Mutating a minibinder against a bacterial DUF3368 domain-containing protein

Target sequence: MIAVSDTSPVNYLLLIDQIDLLPRLFQQIIIPDVVRKEMLDPLAPPALQQWITHPPSWLTVQTVSGVDTTLNALDPGEQAAITLAQTLPADLLIIDERLGRRVASDRGIPIIGTLGILDDAASQGLIELADAIARLQQTNFRISRRIIQTLLENRA

Starting binder sequence: NDEDEDDAFIIKYLILKLIEKSKRKAELMKLFDEYKYSNDFDKLLKLFRFVKRVVKEEEEEEKKQ

Predicted starting complex, target first:
Amino acid sequence: MIAVSDTSPVNYLLLIDQIDLLPRLFQQIIIPDVVRKEMLDPLAPPALQQWITHPPSWLTVQTVSGVDTTLNALDPGEQAAITLAQTLPADLLIIDERLGRRVASDRGIPIIGTLGILDDAASQGLIELADAIARLQQTNFRISRRIIQTLLENRA
Amino acid sequence: NDEDEDDAFIIKYLILKLIEKSKRKAELMKLFDEYKYSNDFDKLLKLFRFVKRVVKEEEEEEKKQ
Repeated sequence: MIAVSDTSPVNYLLLIDQIDLLPRLFQQIIIPDVVRKEMLDPLAPPALQQWITHPPSWLTVQTVSGVDTTLNALDPGEQAAITLAQTLPADLLIIDERLGRRVASDRGIPIIGTLGILDDAASQGLIELADAIARLQQTNFRISRRIIQTLLENRA
Repeated sequence: NDEDEDDAFIIKYLILKLIEKSKRKAELMKLFDEYKYSNDFDKLLKLFRFVKRVVKEEEEEEKKQ
């Protein structure tokens, strides 16, 4: 399974010490070069900047051309990630942002967010979902109480 | 509204994951299609619990085989 990722899922998986789930769940993880540059931004979290400076061997960075002008409402990382997911094609796009999810879904691109990655990993016995959600709640990642309850009930 | 869309996305993900496991996949996908554009959390939660019950009953029947 080949996945393309946007910045946000990588950021939050790194912040909760679960970035190594990606090579355990997917054969290949690809980010657009634009997404790599977002991670190097001086305002990005220092841990993310440091991590992408010395990237793991399982991460592929790819330059994207031919971004469709109908994507102009999205930020550049999302534009590149959607374009790359279509042109490879990727089996999955890992993306958290609402508008990007909506656009990708409308284009028939299979999508998953950070919470879906954690739920899938828990289903495979790789993590404890409650612990991962608790760590994620210590970041600025937004999760509603009713969704936390639903995810945890699904596992019980 | 924005929070509803985020929550709806997650519940729909859970529903689809359950449907993939079911022997009644085609039937349940047809039912899901009626809700795929909804952001109504209560309706989606009811669908999720229904599909979860179908899958659980299928698993219980397999254990009796």

Nothing here is measured in a lab; the structures and the effects on binding are all computed predictions.

Is D6->E/F48->L expected to increase the binder's affinity for the target?

Prediction: No; little change is expected, and the starting binder remains the working design. In the binder's first helix, D6 forms salt bridges with target R98, R101 and R142, while the longer E6 keeps only R101. In the third helix, F48 rests on target T150 and N154, which the smaller leucine hardly reaches. New contacts from binder L14 and K52 to target N154 may compensate.

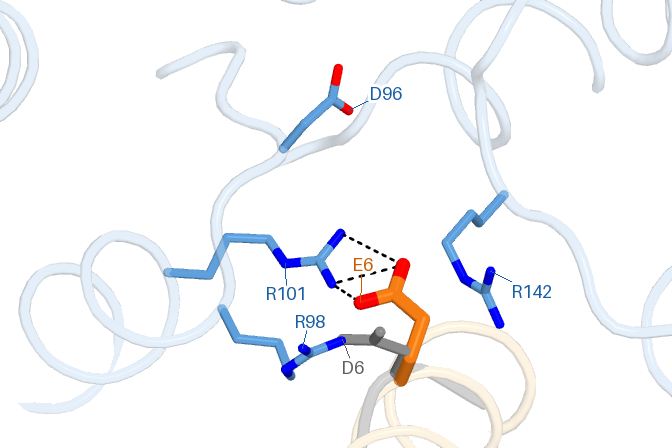
D6->E near target R98, R101 and R142, with the old side chain gray, the new one orange and target residues blue. Dashes in these pictures mark polar contacts in a single prediction; the description keeps to bonds found in a majority of the models.

How should Y13->L/K52->L rank against the working design in binding the target?

Prediction: Far below it. Binder Y13, in the first helix, lies against target I112, G116 and D119 and hydrogen-bonds to the G116 backbone; leucine touches only I111. In the third helix, L52 trades the lysine's hydrogen bond to the target E153 backbone for packing on T150, L151 and N154. The binder shifts, perhaps because neither leucine side chain can hydrogen-bond.

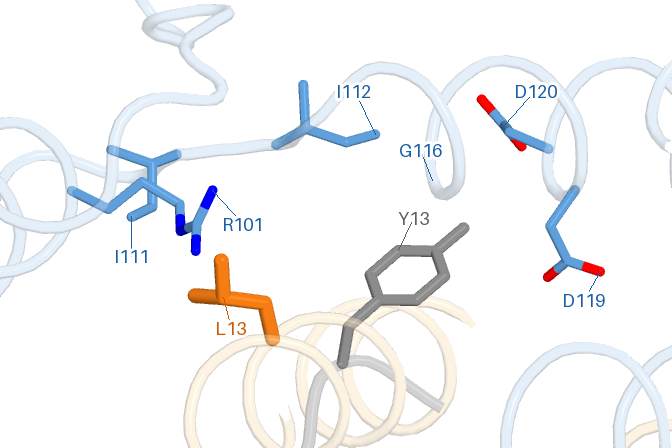
Y13->L near target I111, I112, G116 and D119.

What is the effect of F41->I/F48->L on binding?

Prediction: Neutral, so the working design stands. Isoleucine packs against target R146 as binder F41 does, while L48 again only grazes target T150 and N154. Binder R49 and K52 lose their links to target E153, but binder F9 and L14 gain packing. Neither of these third-helix positions seems to require an aromatic ring.

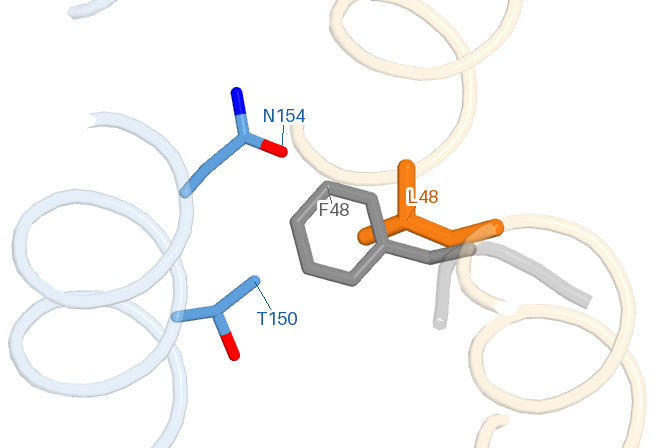
F48->L near target T150 and N154.

In what direction, if any, would D7->E/L14->E move binding?

Prediction: Sharply downward. In the working design, D7 hydrogen-bonds to target S144 and pairs with R146, while binder L14 covers target L151. The mutant has no reliable placement, so its contacts are unknown. Putting a charge against a hydrophobic leucine is a plausible cost, though the longer acid at position 7 may also contribute.

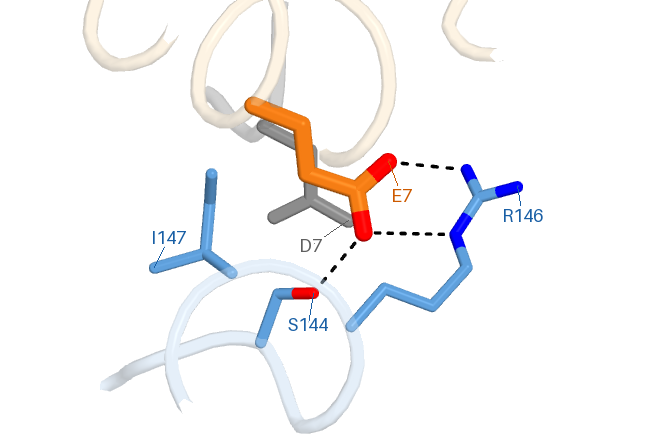
D7->E near target S144, R146 and I147.

Is D4->E/I11->H expected to raise affinity for the target?

Prediction: No; a large decrease is expected. Binder D4 ordinarily forms a salt bridge with target R146, and binder I11 sits against target I147. The modelled mutant finds no dependable position. Since glutamate preserves the charge, the polar histidine facing a hydrophobic residue is the likelier culprit, but the two are not tested apart.

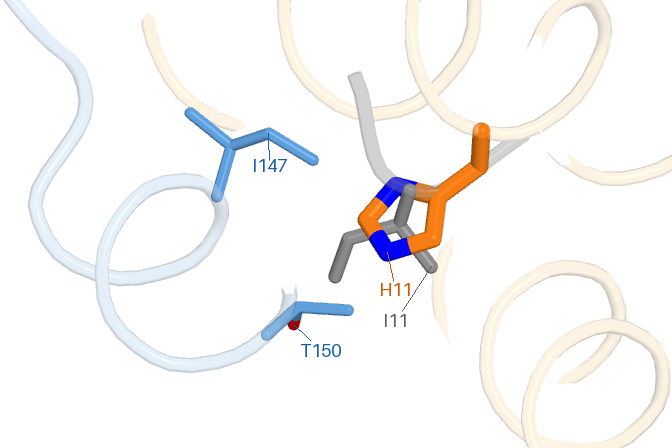
I11->H near target I147 and T150.

Where should D4->K/K52->Q rank against the working design?

Prediction: Far below it. Reversing the charge at binder position 4 removes the salt bridge to target R146, and the lysine scarcely meets that arginine, probably because like charges repel. The neutral Q52 hydrogen-bonds to target N154 in place of the E153 backbone. Either change could account for the drop.

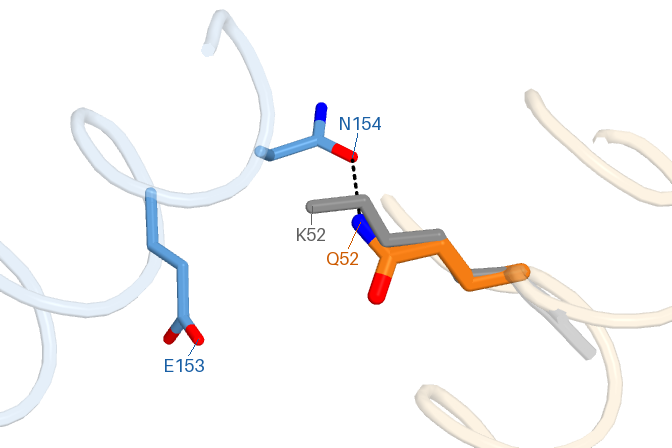
K52->Q near target E153 and N154.

How does K52->R/K63->A affect binding?

Prediction: Positive, and this mutant becomes the working design. R52 keeps the lysine's hydrogen bond to the target E153 backbone, adds one to the A156 backbone and lies against N154. Arginine's broad tip can donate to several backbone oxygens, which seems to suit this end of the target. Binder position 63 has no lasting target contact either way, though an indirect effect remains possible.

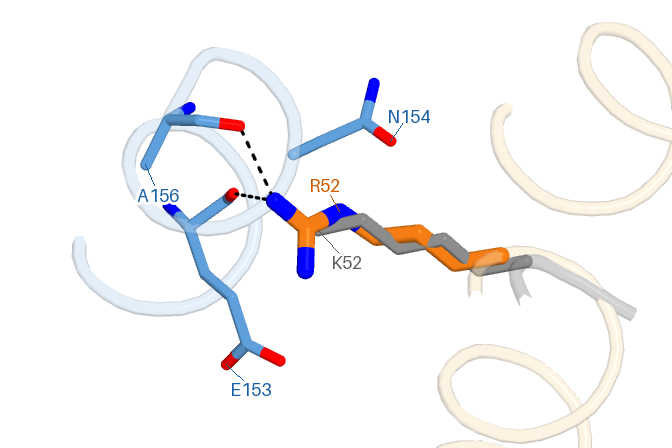
K52->R near target E153, N154 and A156.

Which way, if any, would I10->Y/L14->F move binding?

Prediction: Steeply downward. Binder I10 nestles among the hydrophobic target residues L115, I147 and L151; tyrosine loses L151. Binder F14 keeps L151 and adds target D119, but its neighbors suffer: I11 leaves target I147, and Y13 loses its hydrogen bond to target G116. The two rings may be too bulky for the helix to sit closely.

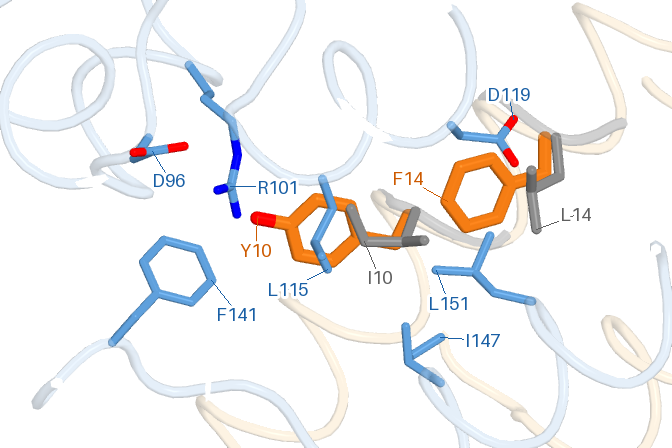
I10->Y/L14->F near target L115, D119, I147 and L151.

Is D7->E/R52->K expected to strengthen binding?

Prediction: No; a large decrease is expected. Returning binder position 52 to lysine gives up the contacts with target A156 and N154. E7 keeps the aspartate's links to target S144, R146 and I147, so the contacts show no clear fault there. Still, both mutants carrying E7 fare poorly, hinting that the shorter acid fits better.

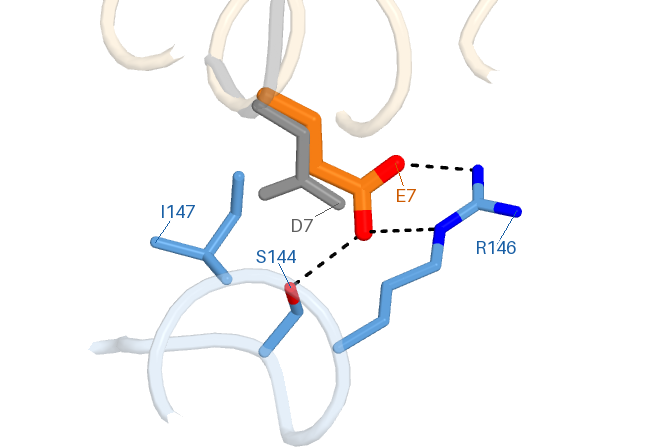
D7->E beside target S144, R146 and I147.

How should I10->W/I11->S rank against the working design?

Prediction: Well below it, by a large margin. The two binder isoleucines normally cover target L115, I147 and L151, and the mutant cannot be placed with confidence. Tryptophan may crowd this patch, while the small, polar serine probably offers little to target I147.

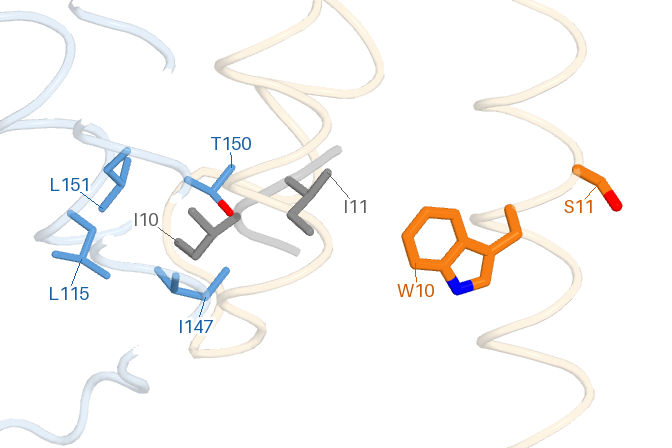
I10->W/I11->S laid onto the earlier design's pose, near target L115, I147, T150 and L151.

What is the effect of I10->Q/L18->Q on binding?

Prediction: Strongly negative. Binder Q10 keeps target I147 but loses L115 and L151, and binder I11 and Y13 also lose contacts. Binder L18 only brushes target N154, and Q18 has no persistent partner. The likelier cause is therefore the polar amide at position 10, facing a surface with little to hydrogen-bond to.

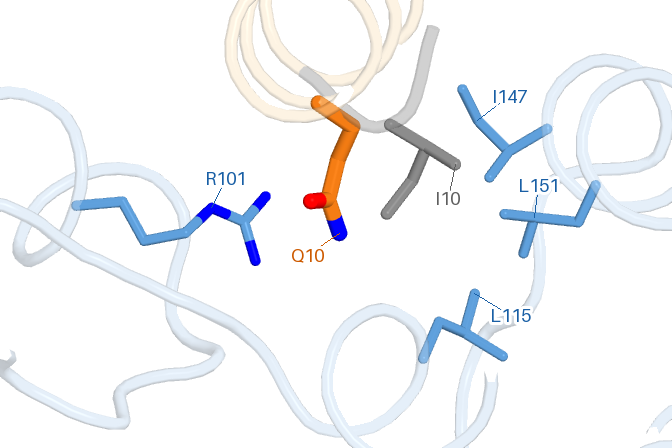
I10->Q near target L115, I147 and L151.

In what direction, if any, would Y13->H/E60->A move binding?

Prediction: Upward, and both mutations enter the working design. Binder H13 still packs on target I112 and G116, but gives up D119 and hydrogen-bonds to D120 instead of the G116 backbone. Binder F9 also gains target I112 and G113. A smaller polar ring may let the helix settle closer. Position 60, in the third helix, makes no regular target contact before or after, and its share is unknown.

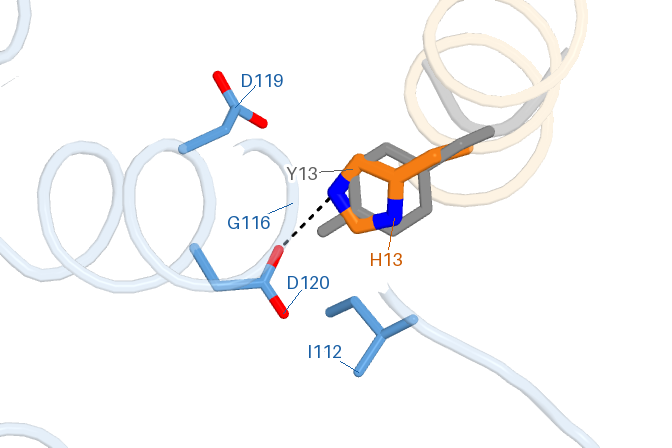
Y13->H near target I112, G116, D119 and D120.

Is I10->V/K43->I expected to increase affinity?

Prediction: Yes, an increase is expected, and this becomes the working design. Binder V10 retains target L115, I147 and L151 despite being one carbon smaller, and binder L14 now reaches target D119. A compact hydrophobic side chain may seat the helix more snugly. Neither lysine nor isoleucine at binder position 43 steadily touches the target, but that mutation could help indirectly.

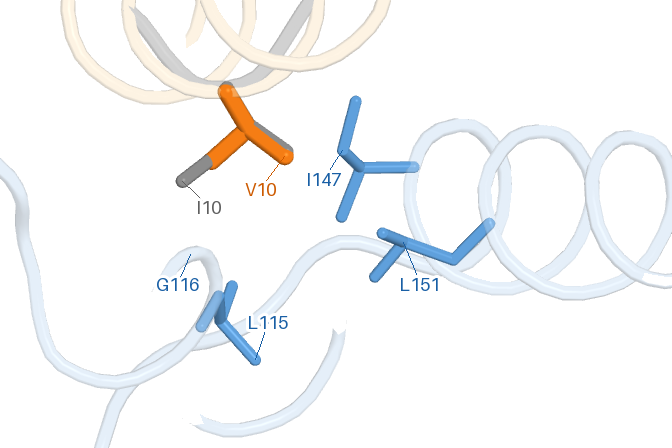
I10->V near target L115, I147 and L151.

Where should E3->M/F9->A rank against the working design?

Prediction: Far below it. Binder F9 spreads across target R101, I111, I112 and G113, whereas alanine only skims R101. Binder M3 loses the glutamate's contact with target S144, and neighboring D2 lets go of target R98. New salt bridges from binder D4 and K17 apparently cannot make up for these losses, of which the ring looks the greatest.

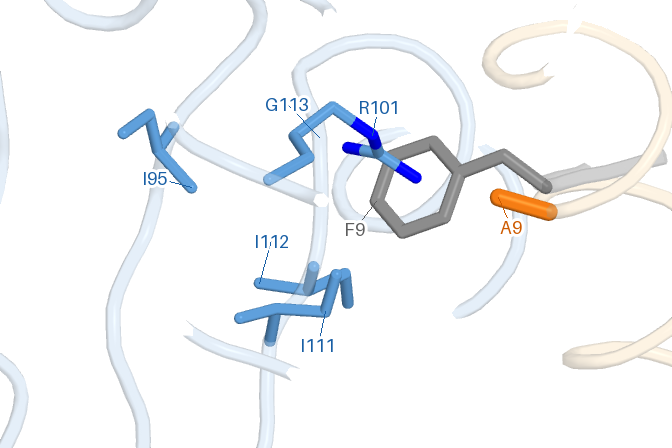
F9->A near target R101, I111, I112 and G113.

What does F9->M/H13->M do to binding?

Prediction: Negative, and strongly so. Binder M9 keeps target R101 but leaves the I111 to G113 loop for R102 and S105. Binder M13 touches only target I111, losing I112, G116 and the hydrogen bond to D120. The binder shifts, as it does in the mutant carrying L13, suggesting that flat rings hold this helix in register better than flexible chains.

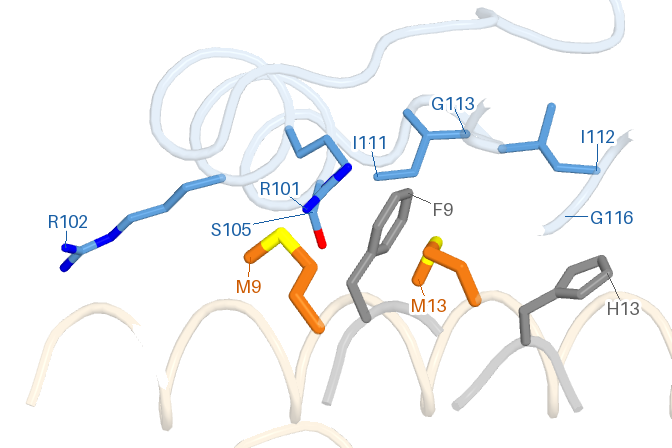
F9->M/H13->M near target R101, R102, S105, I111, I112 and G116.

Which way, if any, would E5->R/R52->Y move binding?

Prediction: Sharply downward. Binder E5 normally rests on target R98 and pairs with R102, so an arginine there would probably be repelled. Tyrosine is also unlikely to reproduce the hydrogen bonds from binder R52 to the target E153 and A156 backbone. No trustworthy complex emerges, so both explanations are inferences.

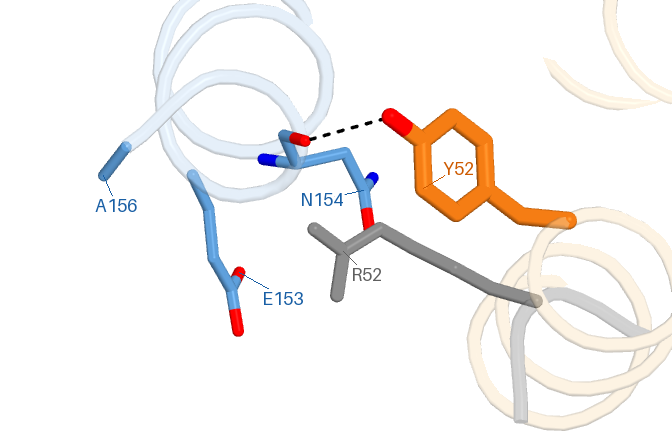
R52->Y near target E153, N154 and A156.

Is E5->S/V10->P expected to improve affinity?

Prediction: No; a large decrease is expected. Serine at binder position 5 cannot form the salt bridge to target R102. Proline lacks the backbone NH that a helix needs, and may distort the binder just where V10 meets target L115, I147 and L151. The mutant's placement is too uncertain to show new contacts.

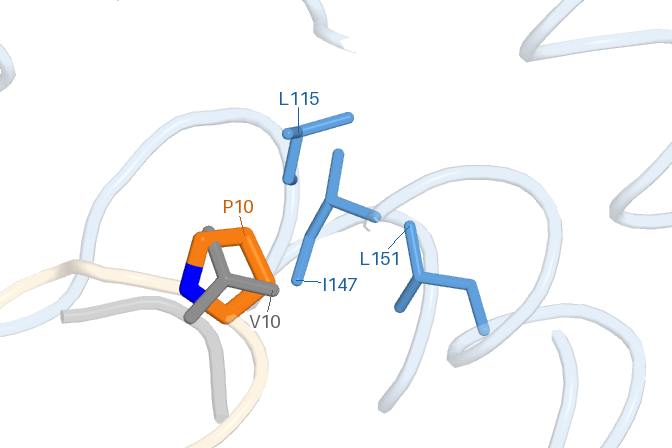
V10->P laid onto the earlier design's pose, near target L115, I147 and L151.

The best design overall carries I10->V/Y13->H/K43->I/K52->R/E60->A/K63->A. It is predicted to bind far better than the starting binder, with a confidently modelled interface.

Final binder sequence: NDEDEDDAFVIKHLILKLIEKSKRKAELMKLFDEYKYSNDFDILLKLFRFVRRVVKEEEAEEAKQ

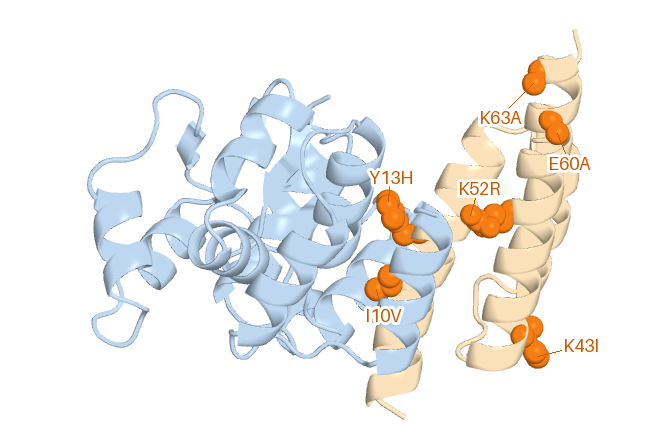
The whole final complex, with the target pale blue, the binder pale orange and side chains that differ from the start as orange spheres.

The predictions favor a first helix that opens with acids and continues into close hydrophobic packing. Binder D2, E5 and D6 face target R98, R101 and R102, while D4 and D7 face R146. Position 6 tolerates glutamate, but aspartate looks safer at 7. Position 9 favors phenylalanine against the target's I111 to G113 loop. Position 10 favors a small branched hydrophobe, valine in the best design, on target L115, I147 and L151, flanked by binder I11 and L14. Position 13 favors a ring that can hydrogen-bond, with histidine reaching target D120 alongside binder K17.

In the third helix, the predictions favor arginine at 52 for the target backbone at E153 and A156, while positions 41 and 48 accept smaller hydrophobes. Because the mutations come in pairs, each preference is an inference. The choices to avoid appear to be positive charges facing the target's arginines, bulky or polar side chains on its hydrophobic patch, loss of the rings at 9 and 13, and proline within the first helix.